Client: The target is a CAP domain-containing protein from unclassified Sorangiineae: MVAASAGCEGAADSDSPSTGDLSTETRGNDPPPALADLDEARRYNLDRVNAYRAEEGVPPLVLDETLNAFAQAASEQLSADHVPHKYFKTNVYKCNCNLGAENQGAPNGWRWRRLDVQIEQILAQMMISPGHRKNMLNPEYKRLGIGFVNPGENLYFTNDFGR

The starting nanobody is: QVQLVESGGGVVQPGRSLRLSCAASGSISSFYLMGWYRQAPGKQRELVASIFTEDDTTNYADSVKGRFTISRDNSKNTMYLQMNSLKPEDTAVYYCYALRTRRRNGLLTIVKDYWGQGTQVTVSS

Where do they meet?

Consultant: Mostly on the target's helices. The binder's CDR3 reaches target Asp47, Arg48, Ala51, Tyr52, Glu55 and Glu120. CDR1 lies against target Ala124 and Ile128, while CDR2 meets target Gln121, Gln125 and the loop residue Arg111. Numbering is sequential along each chain, not an antibody scheme. Every structure and outcome here is a computed estimate, not a measurement.

Client: What does tyrosine in place of Leu107 do in the binder's CDR3?

Consultant: Predicted affinity increases, making this the incumbent, the design that subsequent swaps build on. Both side chains rest against target Asp47, Arg48 and Ala51, but the ring may cover that helical surface better. The binder also shifts, bringing its Lys65 against target Asp15.

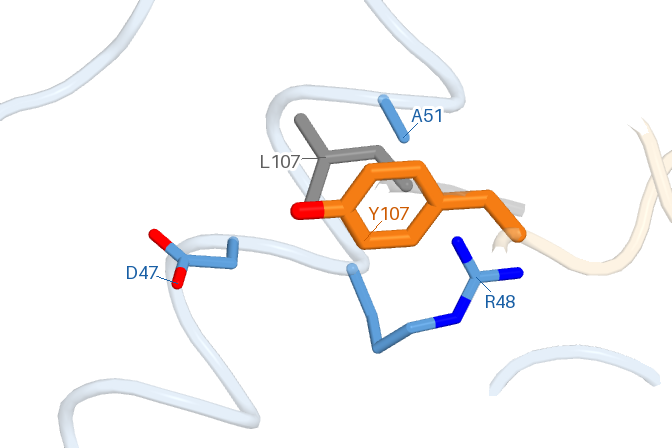
Tyrosine (orange) in place of binder Leu107 (gray), with target Asp47, Arg48 and Ala51 in blue. Here and below, any dashes link polar atoms that lie close in one sampled model; a bond that most other predictions lack is treated as absent in the text.

Client: And methionine in place of Phe52, in CDR2?

Consultant: That is a far poorer predicted binder. Phe52 lies against target Gln121 and Gln125, whereas the variant cannot be placed reliably. A flexible chain may be a poor substitute for a flat ring against those glutamines.

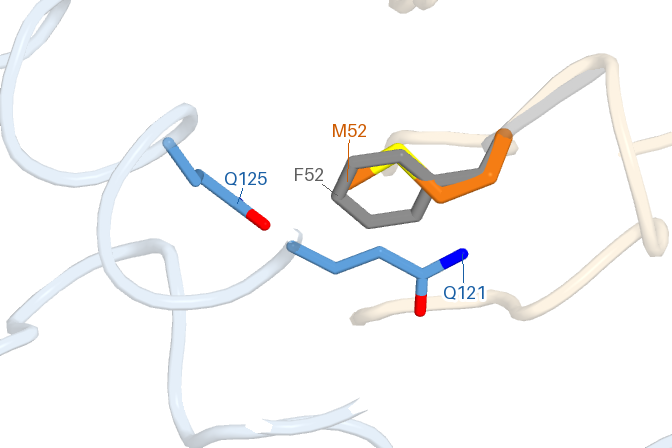
Methionine in place of Phe52, overlaid on the incumbent's pose, with target Gln121 and Gln125.

Client: What about histidine in place of Arg103, in CDR3?

Consultant: It is expected to hurt badly. Arg103 forms a salt bridge with target Glu120, and also touches target Asp30 and hydrogen-bonds to its backbone. The variant has no dependable pose; histidine, shorter and mostly neutral, probably cannot keep the bridge.

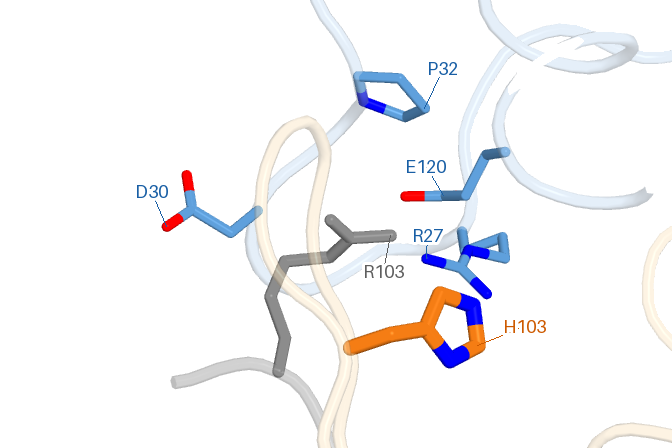
Histidine in place of Arg103, overlaid on the incumbent's pose, with target Asp30 and Glu120.

Client: Phenylalanine in place of Leu99, also in CDR3?

Consultant: Predicted affinity decreases sharply. Leucine makes a hydrophobic contact with target Ile128, and with phenylalanine the docking becomes uncertain. The ring is hydrophobic too, so its bulk or shape is the likelier problem.

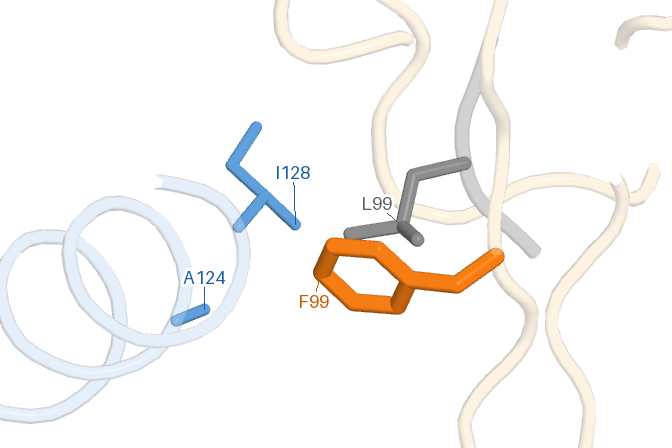
Phenylalanine in place of Leu99, with target Ala124 and Ile128.

Client: How does serine in place of Phe52 fare?

Consultant: It makes a much poorer predicted binder, with no trustworthy placement. Serine is small and polar, and presumably leaves bare the surface of target Gln121 and Gln125 that the ring covers.

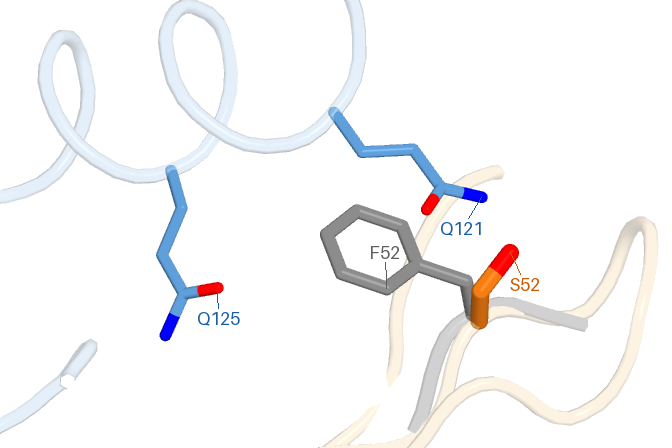
Serine in place of Phe52, overlaid on the incumbent's pose, with target Gln121 and Gln125.

Client: This round puts isoleucine in place of Tyr107.

Consultant: That is expected to hurt, so tyrosine stays. Isoleucine keeps target Arg48 but loses Asp47 and Ala51, suggesting that it spans too little of the helix. As the binder moves, its Leu47 takes over from Leu99 at target Ile128, and its Glu54 and Lys65 leave target Arg27 and Asp15, respectively.

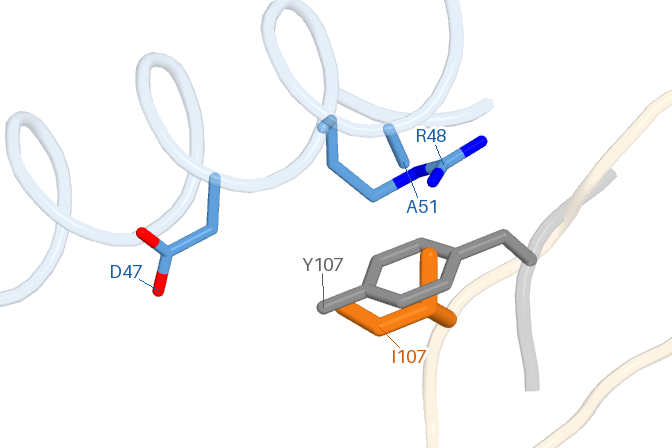
Isoleucine in place of Tyr107, with target Asp47, Arg48 and Ala51.

Client: What happens with proline in place of Leu33, in CDR1?

Consultant: Predicted affinity decreases steeply, and no clear binding arrangement emerges. Leu33 only grazes target Ile128, so that contact hardly explains it. Proline restricts the backbone and lacks an amide hydrogen, which may distort the loop.

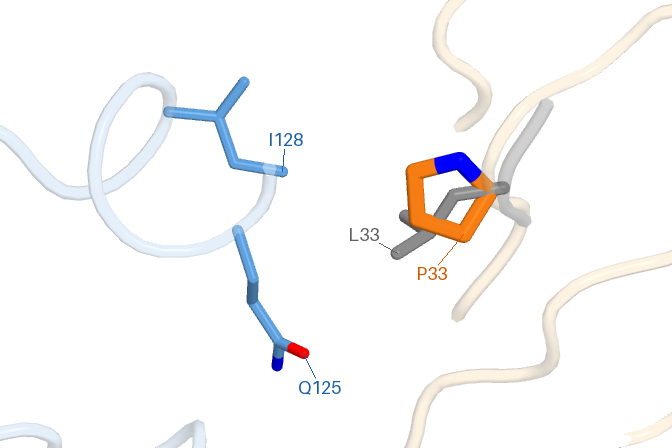
Proline in place of Leu33, overlaid on the incumbent's pose, with target Gln125 and Ile128.

Client: Next door, phenylalanine in place of Tyr32?

Consultant: The result is a far poorer predicted binder. Tyr32 sits against target Ala124, while the variant's position is unresolved. Only the hydroxyl is removed, so it seems to matter, though the contacts do not show why.

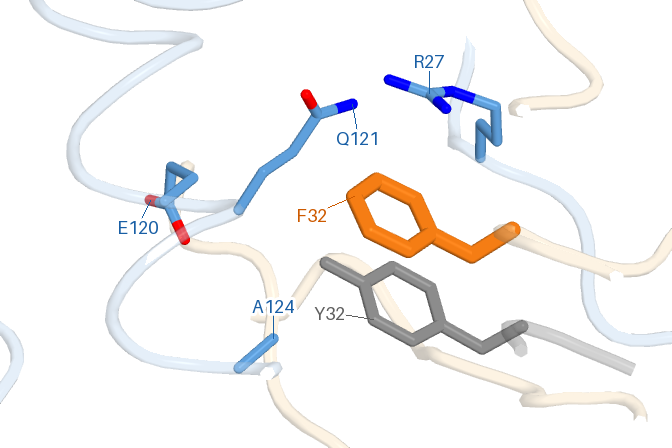
Phenylalanine in place of Tyr32, with target Glu120, Gln121 and Ala124.

Client: And valine in place of Leu108, in CDR3?

Consultant: This swap is expected to hurt greatly. Leu108 leans on target Glu120, and its backbone hydrogen-bonds to target Arg48. Valine yields no convincing complex; being shorter and branched near the backbone, it might disturb both interactions.

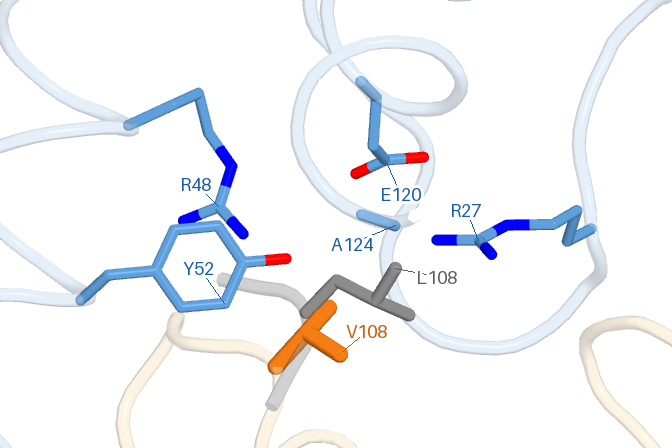
Valine in place of Leu108, overlaid on the incumbent's pose, with target Arg48 and Glu120.

Client: What of phenylalanine in place of Thr57, in CDR2?

Consultant: It gives a better predicted binder and joins Tyr107 in the incumbent. Threonine's hydrogen bond to target Arg113 gives way to packing against target Asn108, Gly109 and Arg113. The binder repositions, its Lys65 leaving target Asp15 and its Arg103 leaving target Asp30. Broader coverage of the target loop plausibly outweighs those losses.

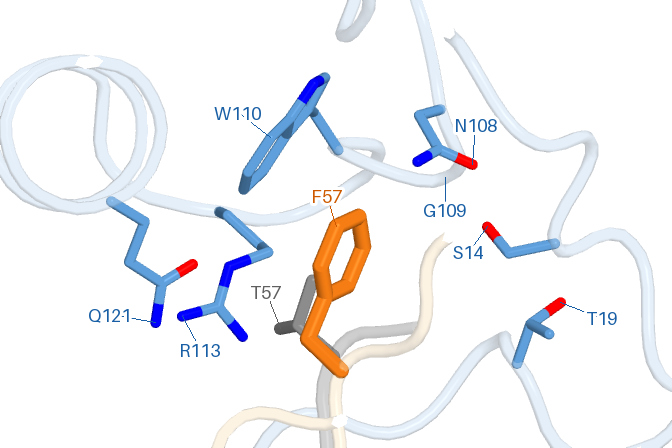
Phenylalanine in place of Thr57, with target Asn108, Gly109 and Arg113.

Client: Tryptophan in place of Tyr107?

Consultant: Predicted affinity decreases. In this incumbent, tyrosine touches target Arg48 and Ala51. Tryptophan adds target Asp47, but the binder shifts and its Asn59 loses both packing and a hydrogen bond with target Asn108. The larger ring may fit locally at a cost elsewhere.

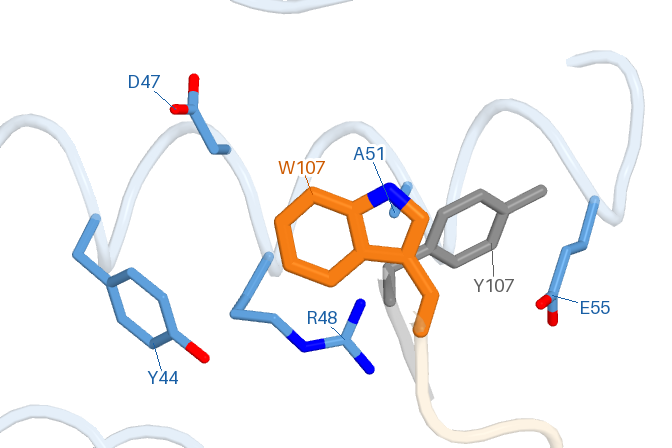
Tryptophan in place of Tyr107, with target Asp47, Arg48 and Ala51.

Client: How about leucine in place of Arg103?

Consultant: That makes a much poorer predicted binder, whose placement is uncertain. Leucine cannot form arginine's salt bridge with target Glu120. Together with the histidine round, this suggests that the position needs a long, positively charged side chain.

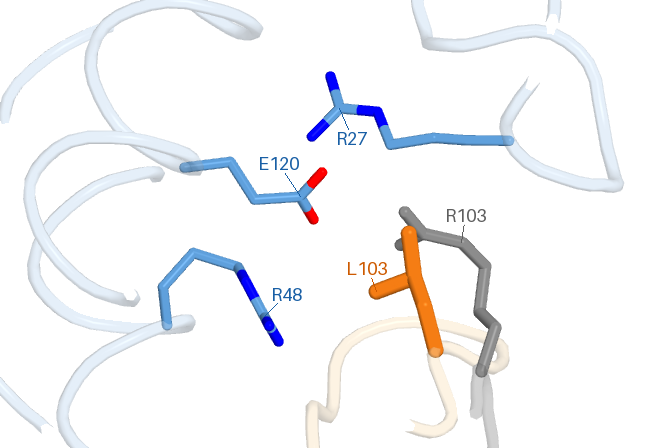
Leucine in place of Arg103, overlaid on the incumbent's pose, with target Arg48 and Glu120.

Client: This round has threonine in place of Glu54, in CDR2.

Consultant: It is expected to help, and is carried forward with Phe57 and Tyr107. Glutamate has no consistent partner in the incumbent, and threonine merely brushes target Gln121, so contacts explain little. Removing a negative charge beside binder Asp55 and Asp56 might settle the loop.

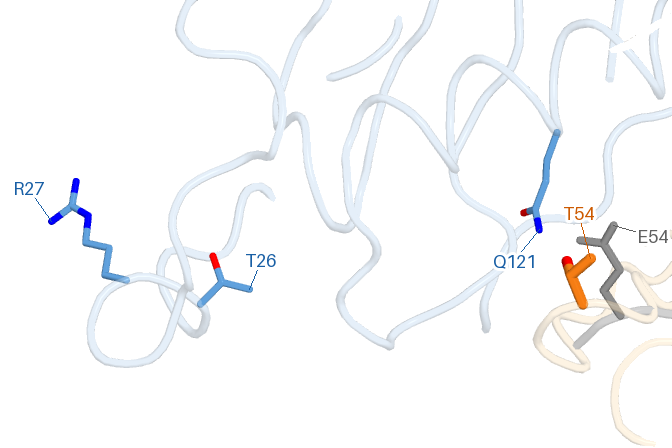
Threonine in place of Glu54, with target Thr26, Arg27 and Gln121.

Client: And phenylalanine in place of Arg102, in CDR3?

Consultant: Predicted affinity decreases, so arginine stays. Neither residue makes lasting contact with the target. In the altered pose, binder Asn59 meets target Met1, and target Arg48 gains a hydrogen bond to binder Leu108's backbone while separating from the like charge of binder Arg103. None of that accounts for the decrease.

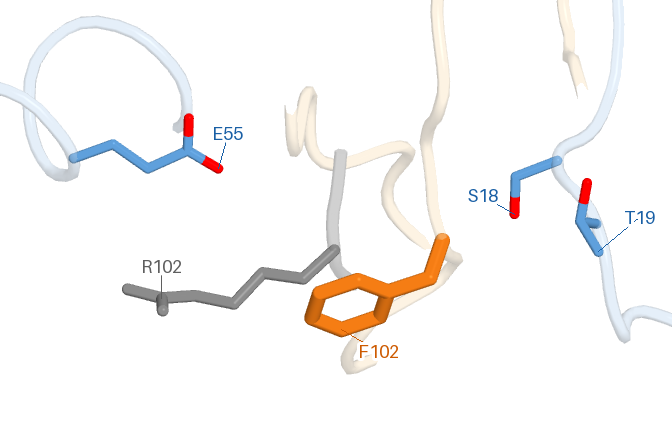
Phenylalanine in place of Arg102, with target Ser18, Thr19 and Glu55.

Client: What does glutamine in place of Phe52 do?

Consultant: It is expected to hurt severely. The ring rests on target Gln121, while the variant finds no reliable fit. With methionine and serine faring similarly, the likely requirement is a flat aromatic face.

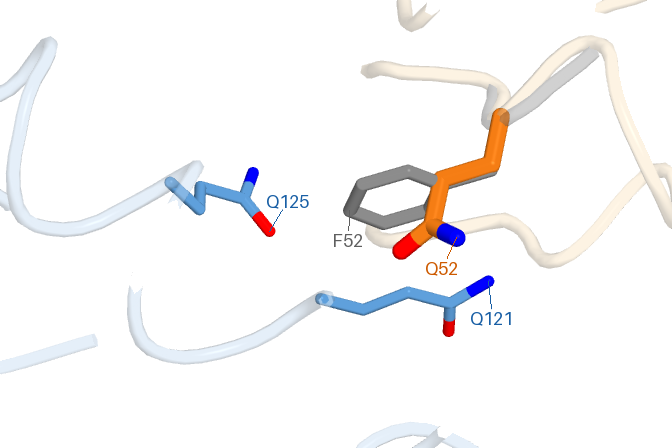
Glutamine in place of Phe52, overlaid on the incumbent's pose, with target Gln121 and Gln125.

Client: Asparagine in place of Asp55, in CDR2?

Consultant: That is a far poorer predicted binder. Asp55 hydrogen-bonds to target Gln121 and has a backbone hydrogen bond with target Arg111; asparagine only skims target Arg113 and Gln121. The binder moves, with its Leu33 and Tyr37 replacing Leu99 at target Ile128 and its Tyr107 hydrogen-bonding to target Asp47, apparently without compensating. Since the shape hardly changes, the negative charge may be what holds CDR2 near the target's arginines.

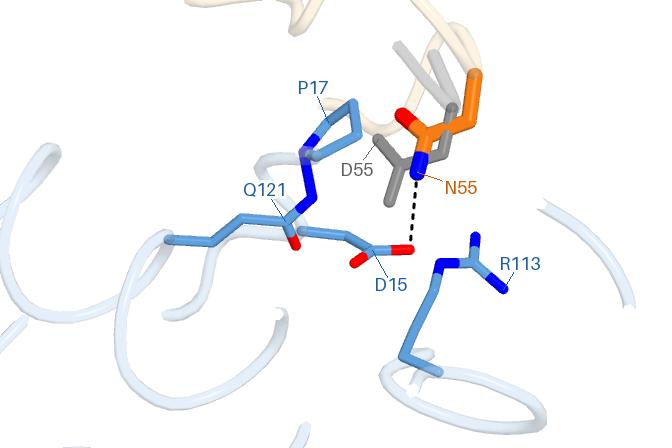
Asparagine in place of Asp55, with the incumbent overlaid on the new pose beside target Arg113 and Gln121.

Client: Which design comes out best overall?

Consultant: The one carrying Thr54, Phe57 and Tyr107. It is a far better predicted binder than the start, although confidence in its modelled interface is moderate. Its sequence is: QVQLVESGGGVVQPGRSLRLSCAASGSISSFYLMGWYRQAPGKQRELVASIFTTDDFTNYADSVKGRFTISRDNSKNTMYLQMNSLKPEDTAVYYCYALRTRRRNGYLTIVKDYWGQGTQVTVSS

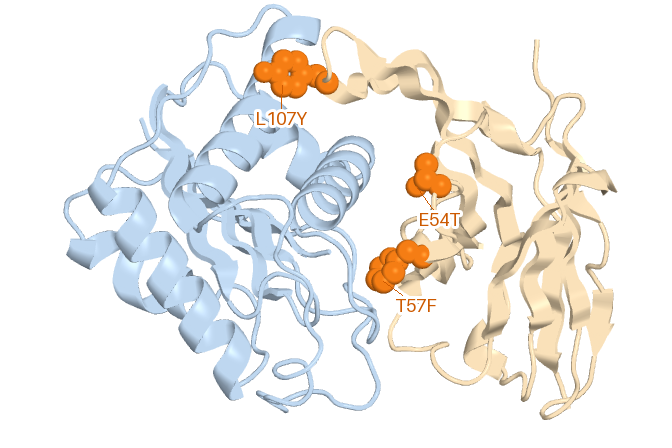
The final complex, with the target pale blue, the binder pale orange and the changed side chains as orange spheres.

Client: So what does this target want from a binder?

Consultant: The predictions favor aromatic rings at particular binder positions: Phe52 on target Gln121, Phe57 against target Arg111 and Arg113 in the final complex, and Tyr107 across target Asp47, Arg48 and Ala51. They also favor keeping binder Arg103 for its salt bridge with target Glu120, and binder Asp55 for its hydrogen bonds, with neutral Thr54 beside it. Binder Tyr32, Leu99 and Leu108 supply packing against target Ala124, Ile128 and Glu120, respectively.

They argue against losing the ring at 52, removing the charge at 55 or 103, and putting proline at 33 or phenylalanine at 99 or 102. Size appears to need a close match, since both isoleucine and tryptophan trail tyrosine at 107. Even conservative swaps, such as dropping Tyr32's hydroxyl or shortening Leu108 to valine, are expected to hurt badly.